Refining a nanobody against an Fe2OG dioxygenase domain

The target is an Fe2OG dioxygenase domain-containing protein from Bacteroidota, and the sequence here may be just one domain of it. The site is a largely hydrophobic surface where beta strands lie beside a helix, edged by polar loops.

Target sequence: MKTVPFTTELLEIKKKIEIITKIEFNSCLLNLYRDGKDSNGWHADDEKELGLNPVIASISLGQERPFHLRNKKDKTLKHKMILEHGSLLLMKATTQHNWQHQIPKTRKPINKRINLTFRIIK

Starting nanobody (VHH): QVQLQESGGGLVQAGGSLRLSCAASGTINSLYNMGWYRQAPGKEREFVAAIHSIGVTNYADSVKGRFTISRDNAKNTVYLQMNSLKPEDTAVYYCAVGGLINLFRERYDYWGQGTQVTVSS

A model of the two together, with the target as the first chain:
């Protein structure tokens, strides 16, 4: 996955997110999910370049996909939601330290999805 | 399934204060958005305030500095402290709970029945 320069459309989305969150982000990572075979396995976004307690803003565009959270220490603690077109997911550092998340695969015929992940890179 | 129960409305003189409460029963994920909307007679329902699961708050320009939204996650309750009330604040106030914020449209899955706030001059 690769950071991208801000286009006019990305700047408009970034401004909307910054107004809502009151956070100024300095990077955007784009991920394309072409169909149901494109997925994201269980992980956390706790890389060192994000700092110890990052706030991450994820915006979903296009095809809705399921999003699953599970607790790292107690796998029976789970949450599920649908990432609809235009939905904004805000995750704080306690989420990254204590929870993993995924977007599961599906064999259903579904459309493309783009995820934009706004972060503060140190 | 979520049910919302609002309280705290009433009649108050201009310049006065009221505190609205909205208790949510059922499961509300800490990732959800909770908020208040209001509707005056003959007008469309309008946004008042929202508080996100991460504690970030947003207010309509007409209420900034006068209203404060807060939440008690242990009680699944959201509060709206309304100070310096004006007659134009007269409306039915609705509590709303939804999934994630949507940048392109307002979408809330559950709404309360509303509580009347009347501000007399």
């Amino acid at each position: 996955m690769k950071t991208v320069p801000f286009t006019t459309e990305l700047l408009e989305i970034k401004k909307k997110i910054e107004i809502i969150t009151k956070i100024e982000f300095n990077s955007c990572l784009l991920n394309l999910y072409r169909d149901g075979k494109d997925s994201n396995g269980w992980h956390a976004d706790d890389e060192k370049e994000l700092g110890l307690n990052p706030v991450i803003a994820s915006i979903s565009l296009g095809q809705e996909r399921p999003f699953h959270l599970r607790n790292k220490k107690d796998k029976t603690l789970k949450h599920k939601m649908i990432l609809e077109h235009g939905s904004l997911l805000l995750m704080k550092a306690t989420t990254q330290h204590n929870w993993q998340h995924q977007i599961p695969k599906t064999r259903k015929p579904i459309n493309k999805r783009i995820n934009l992940t706004f972060r503060i890179i140190k | 399934q979520v049910q919302l129960q609002e309280s705290g409305g009433g009649l108050v003189q201009a310049g006065g204060s009221l505190r609205l409460s909205c208790a949510a029963s059922g499961t509300i994920n800490s990732l959800y958005n909770m908020g208040w909307y209001r509707q005056a007679p003959g007008k469309e329902r309008e946004f008042v305030a929202a508080i996100h699961s991460i504690g970030v708050t947003n207010y309509a320009d007409s209420v900034k500095g006068r209203f404060t939204i807060s939440r008690d996650n242990a009680k699944n309750t959201v509060y709206l402290q309304m100070n310096s009330l004006k007659p134009e604040d007269t409306a039915v106030y609705y509590c709303a709970v939804g999934g994630l914020i949507n940048l392109f449209r307002e979408r809330y899955d559950y709404w309360g029945q509303g509580t009347q706030v009347t501000v007399s001059s």

All structures and changes in binding described here come from prediction, not measurement. Numbering runs sequentially along each chain, with no antibody scheme.

At the start, the binder's CDR3 lies along a target strand, with Ile101 and Leu103 making backbone hydrogen bonds to target Leu88 and Gly86. CDR2 covers target Leu90 and the helix end around Ile20 and Thr21, while CDR1 touches target His79. Each round mutates the current lead, the best design so far, and is compared with it.

Round 1 makes p.His52Tyr in CDR2, and the variant ranks lower. Binder His52 rests against target Leu90, whereas the tyrosine variant cannot be placed reliably on the target. The larger ring may be hard to accommodate with these particular neighbours, but there are no contacts to check. The starting design stays.

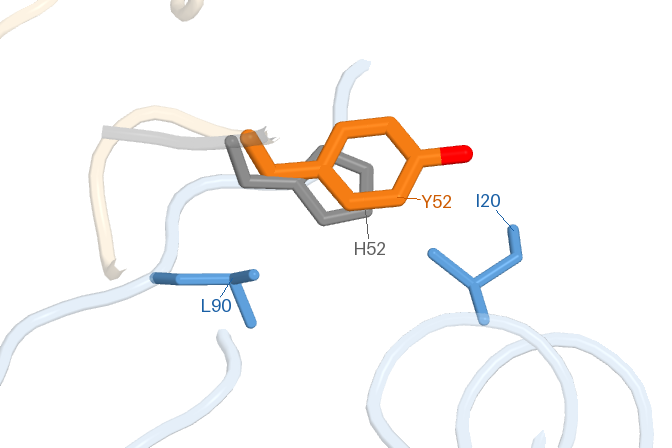
The p.His52Tyr variant overlaid on the earlier pose near target Ile20 and Leu90, with the old side chain gray, the new one orange and target residues blue. Throughout, dashed lines are the polar contacts of just the one model drawn; a bond that most other predictions lack is treated as absent in the text.

Round 2 pairs p.Leu31Phe in CDR1 with p.His52Tyr, and comes out ahead in the prediction. Binder Leu31 has no steady partner, but Phe31 reaches target Leu69, Met91, Thr95 and Trp99. Tyr52 spans target Ile20 and Leu90, and binder Ser53 gains a hydrogen bond to the Leu90 backbone. Only Phe31 separates this from round 1, so its hydrophobic packing plausibly settles a pose in which tyrosine fits. Both mutations are kept.

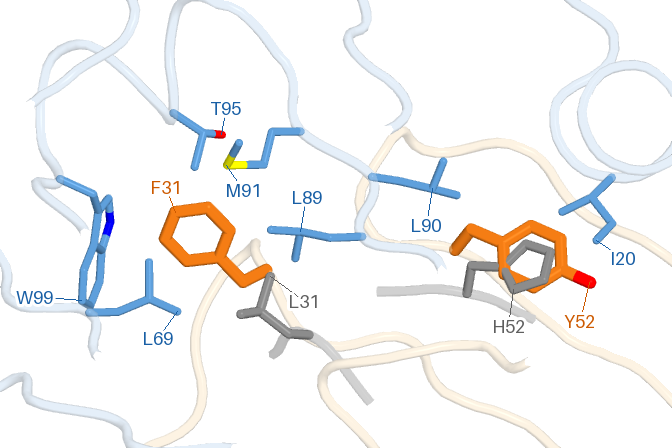
Mutations p.Leu31Phe and p.His52Tyr with target Ile20, Leu69, Leu90, Met91, Thr95 and Trp99.

In round 3, p.Asn102Lys and p.Arg105Lys in CDR3 are expected to reduce affinity sharply. In the current lead, Asn102 hydrogen-bonds to the backbone of target His85 and touches Gly86, while Arg105 forms a salt bridge with target Glu84. The variant has no dependable pose. Lysine preserves arginine's charge but poorly mimics a short amide, which makes position 102 a suspect, though the mutations are not separated.

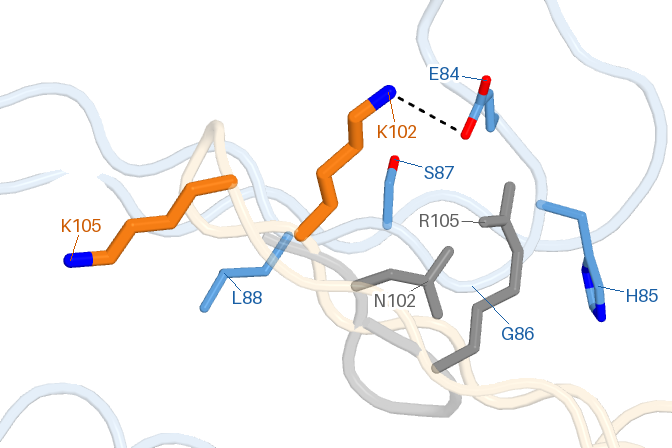
Mutations p.Asn102Lys and p.Arg105Lys beside target Glu84 through Leu88.

Round 4 combines p.Arg105His and p.Arg107Val, and ranks far lower. Both CDR3 arginines pair with target Glu84, and without them no convincing complex emerges. Valine is uncharged and histidine mostly so, suggesting that the loop needs some positive charge opposite this glutamate. Which arginine matters more is unresolved.

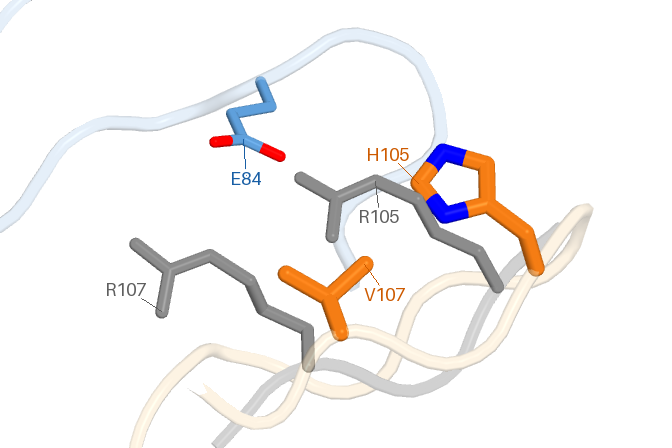
Mutations p.Arg105His and p.Arg107Val with target Glu84.

For round 5, p.Asn29Phe in CDR1 with p.Ile54Gly in CDR2, the predicted effect is negative. Phe29 loses the asparagine's hydrogen bond and packing with target His79. Binder Ile54 nestles among target Thr21, Val55, Leu90, Met91 and Lys92, whereas glycine offers only a backbone hydrogen bond to Leu90. Nearby, binder Asn58 switches its hydrogen bond from target Ile20 to Lys22. Vacating the isoleucine's niche is a likely cost, although either mutation could contribute.

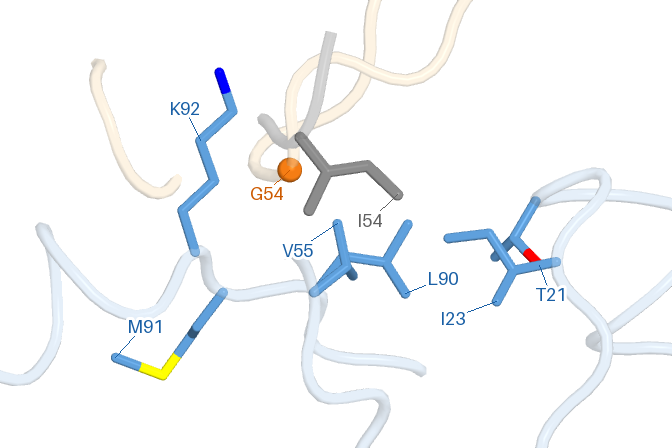
Mutation p.Ile54Gly among target Thr21, Val55, Leu90, Met91 and Lys92.

Round 6 brings p.Ile101Arg and p.Leu103Ala into CDR3, and comes out far behind in the prediction. Binder Ile101 lies against target Ile20, Leu88 and Leu90, and Leu103 against target Lys16, Ile17 and Ile59, so both bridge helix and strand. The variant's placement is uncertain. Putting a charge among aliphatic groups while trimming a nearby anchor probably undermines this hydrophobic core.

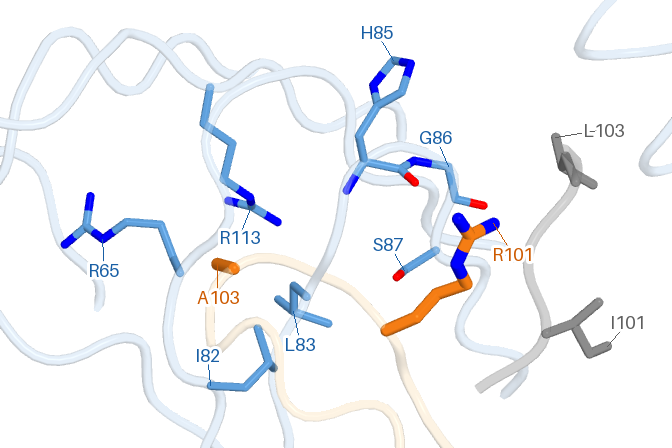
Mutations p.Ile101Arg and p.Leu103Ala overlaid on the earlier pose, with target residues including Leu83, His85, Gly86 and Ser87.

With p.Asn102Ile and p.Phe104Trp, round 7 ranks much lower. Isoleucine cannot make the side-chain hydrogen bond from binder Asn102 to target His85, and tryptophan may be too bulky where Phe104 meets target Leu61, His85 and Gly86. With no trustworthy pose for the double mutant, both explanations remain inferences.

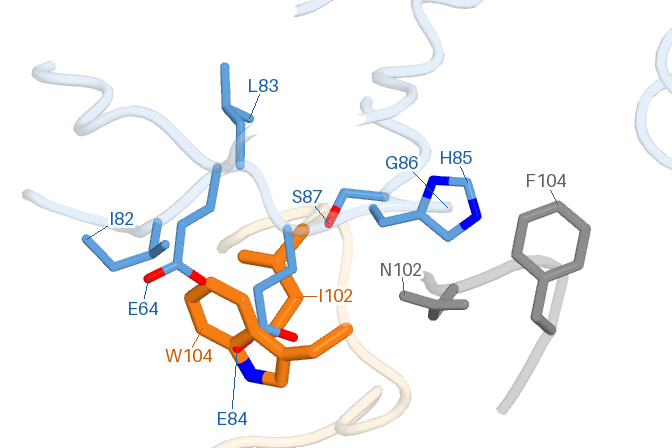
Mutations p.Asn102Ile and p.Phe104Trp superposed on the earlier pose, near target Ile82 through Ser87.

Round 8 makes p.Phe31Leu in CDR1 and p.Ser53Asn in CDR2, a pair expected to enhance affinity. The restored Leu31 holds target Leu69 and Thr95 but lets go of Met91 and Trp99. Asn53 keeps serine's hydrogen bond to the target Leu90 backbone and adds packing against that residue. This design differs from the round 1 variant only by Asn53, so asparagine appears to support the Tyr52 arrangement without needing Phe31. It becomes the current lead.

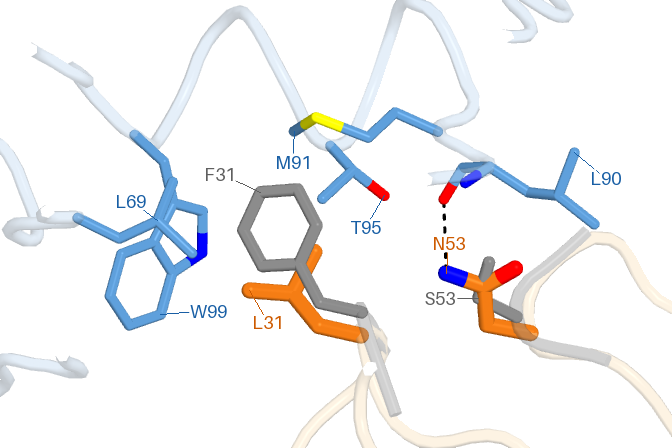
Mutations p.Phe31Leu and p.Ser53Asn with target Leu69, Leu90, Met91, Thr95 and Trp99.

Round 9 tries p.Tyr52Ile, and the predicted effect is negative. Isoleucine retains target Leu90 but misses Ile20, and binder Ile54 loses target Thr21 and Val55. New contacts from binder Asn53 and Val56 to the target strand apparently do not compensate. The tyrosine's reach toward the helix may help seat CDR2 as a whole.

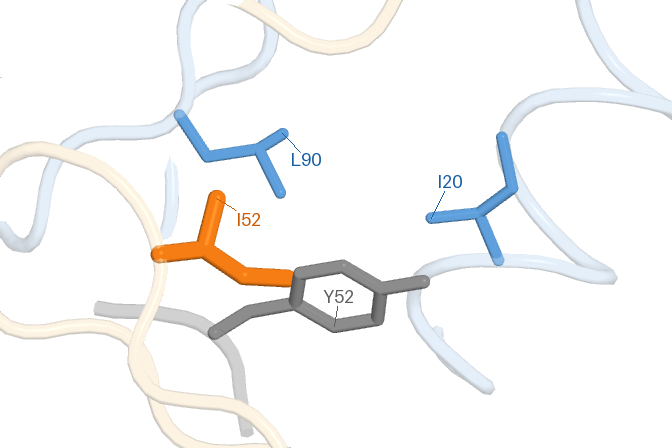
Mutation p.Tyr52Ile with target Ile20 and Leu90.

In round 10, p.Asn58Ser with p.Arg105Gly comes out behind in the prediction. Binder Asn58, in CDR2, hydrogen-bonds to the backbone of target Ile20, while the shorter serine only grazes Lys22. Gly105 gives up the salt bridge to target Glu84 and may loosen CDR3. These polar links disappear together, so the cost cannot be assigned to either.

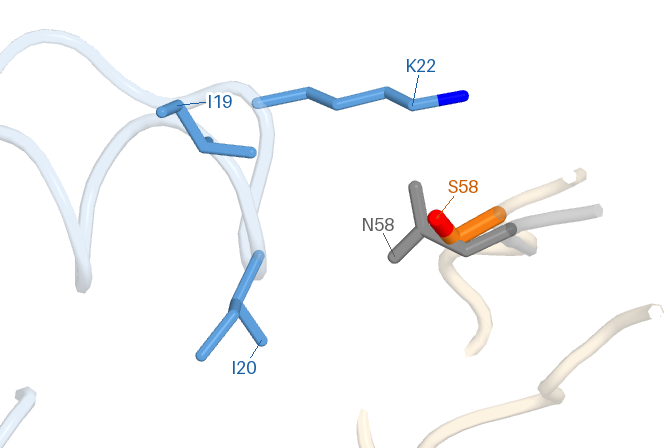
Mutation p.Asn58Ser near target Ile19, Ile20 and Lys22.

Round 11 introduces p.Gly99Leu in CDR3 and ranks higher. Glycine merely brushes target Leu89, whereas leucine lies against target His79 and Met81. Neighbouring contacts shift: binder Leu31 trades target Leu69 for Trp99, and binder Asn29 and Leu100 each shed some packing. The likely gain comes from covering the methionine and histidine ring with a nonpolar side chain, perhaps helped by a stiffer loop. Leu99 is carried forward.

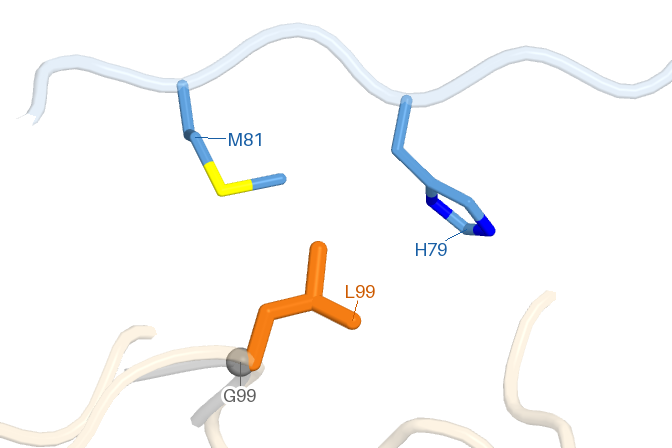
Mutation p.Gly99Leu with target His79 and Met81.

Round 12 makes p.Gly98Ser next door, and predicted affinity is essentially unchanged. Neither residue makes lasting contact with the target, which probably explains why a small side chain matters so little here. The current lead keeps glycine.

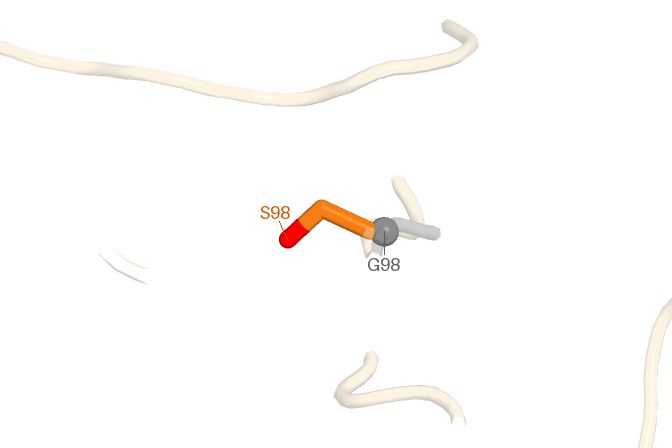
Mutation p.Gly98Ser, with no target residue near enough to draw.

In round 13, p.Phe104Asp is expected to reduce affinity. Aspartate finds a salt bridge with target Lys16, but the ring's contacts with target Leu61, His85 and Gly86 vanish. An ion pair has to compete with water, and this one seems a poor exchange for aromatic packing.

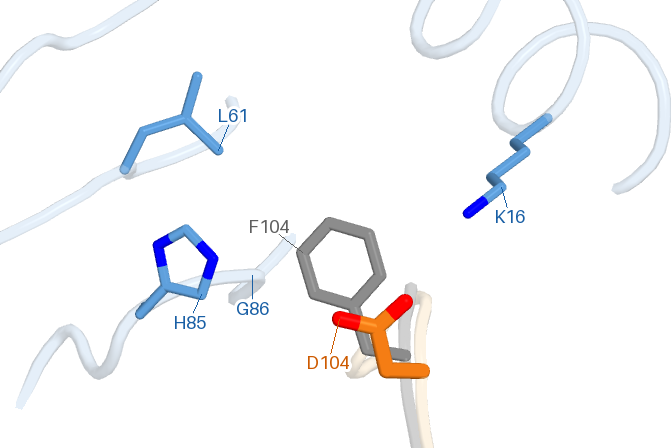
Mutation p.Phe104Asp with target Lys16, Leu61, His85 and Gly86.

Round 14 joins p.Gly98Ser to p.Asn102Glu, and the predicted effect is strongly negative. No reliable binding mode is found. Since Ser98 alone is neutral, Glu102 is the likely cause. Glutamate is longer than asparagine and cannot donate its hydrogen bond to the target His85 backbone. Together with the lysine and isoleucine variants, this suggests a spot suited to a short, neutral donor.

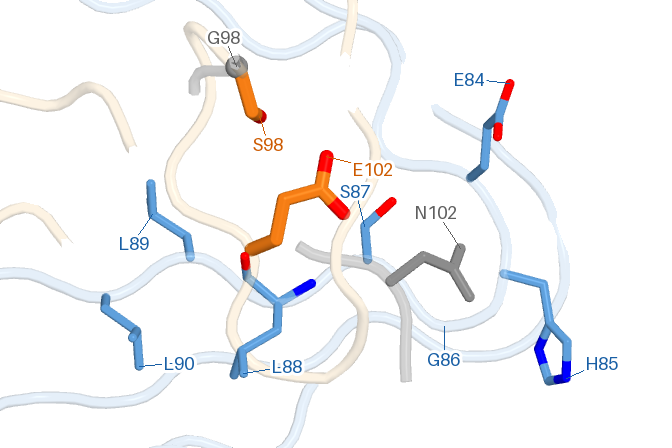
Mutations p.Gly98Ser and p.Asn102Glu laid over the earlier pose, with target Glu84 through Leu90.

Round 15, with p.Asn29Leu and p.Asn58Arg, ranks about level with the current lead and is not adopted. The hydrogen bonds to target His79 and the Ile20 backbone are lost, and neither replacement finds a steady partner. These bonds therefore look dispensable, which tentatively points to Gly54 and Gly105 as the costly changes in rounds 5 and 10, though the substitutions and backgrounds differ.

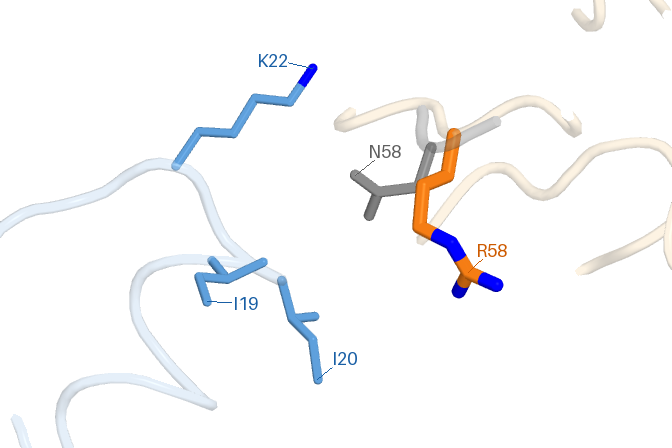
Mutation p.Asn58Arg near target Ile19, Ile20 and Lys22.

Round 16 makes p.Asn53Arg and comes out behind in the prediction. Arginine preserves both the packing and the hydrogen bond with target Leu90. Elsewhere, binder Tyr52 gains contact with Leu90 and binder Leu31 loses target Thr95. The contacts do not really explain this result, although arginine's charge and flexibility could carry a cost.

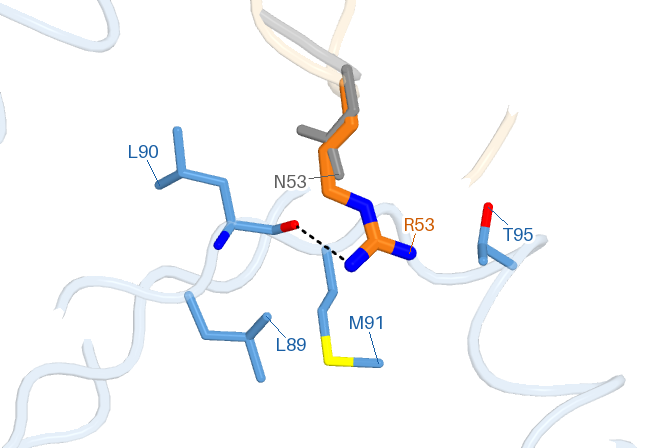
Mutation p.Asn53Arg with target Leu89, Leu90, Met91 and Thr95.

The best design overall is that of round 11, carrying p.His52Tyr, p.Ser53Asn and p.Gly99Leu. It ranks far higher than the start, and its interface is predicted with moderate confidence.

Final sequence: QVQLQESGGGLVQAGGSLRLSCAASGTINSLYNMGWYRQAPGKEREFVAAIYNIGVTNYADSVKGRFTISRDNAKNTVYLQMNSLKPEDTAVYYCAVGLLINLFRERYDYWGQGTQVTVSS

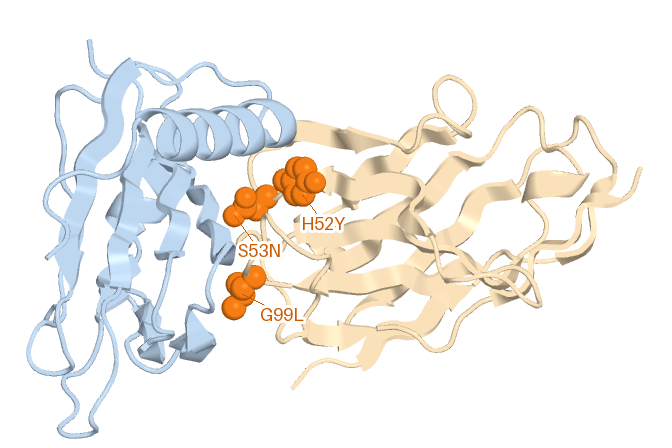
The whole final complex, with the target pale blue, the binder pale orange and side chains that differ from the start as orange spheres.

Against this target, the predictions favor a CDR3 that pairs its backbone with target Gly86 and Leu88 and surrounds those bonds with hydrophobic side chains: Leu99 and Leu100 over target Met81, Ile101 and Leu103 between helix and strands, and Phe104 against target Leu61. They also favor a short amide at binder position 102 and arginine opposite target Glu84, supplied by Arg107 in the final model. In CDR2, the preferred set is Tyr52 reaching the helix, supported by Asn53 on the target Leu90 backbone, and probably a branched hydrophobe at 54. Binder position 31 can take leucine or phenylalanine depending on CDR2, while 29, 58 and 98 appear more forgiving. The predictions disfavor charge at binder positions 53, 102 and 104, and, on the evidence of paired mutations only, charge at 101, shrinking 54 or 103, or removing both arginines at 105 and 107.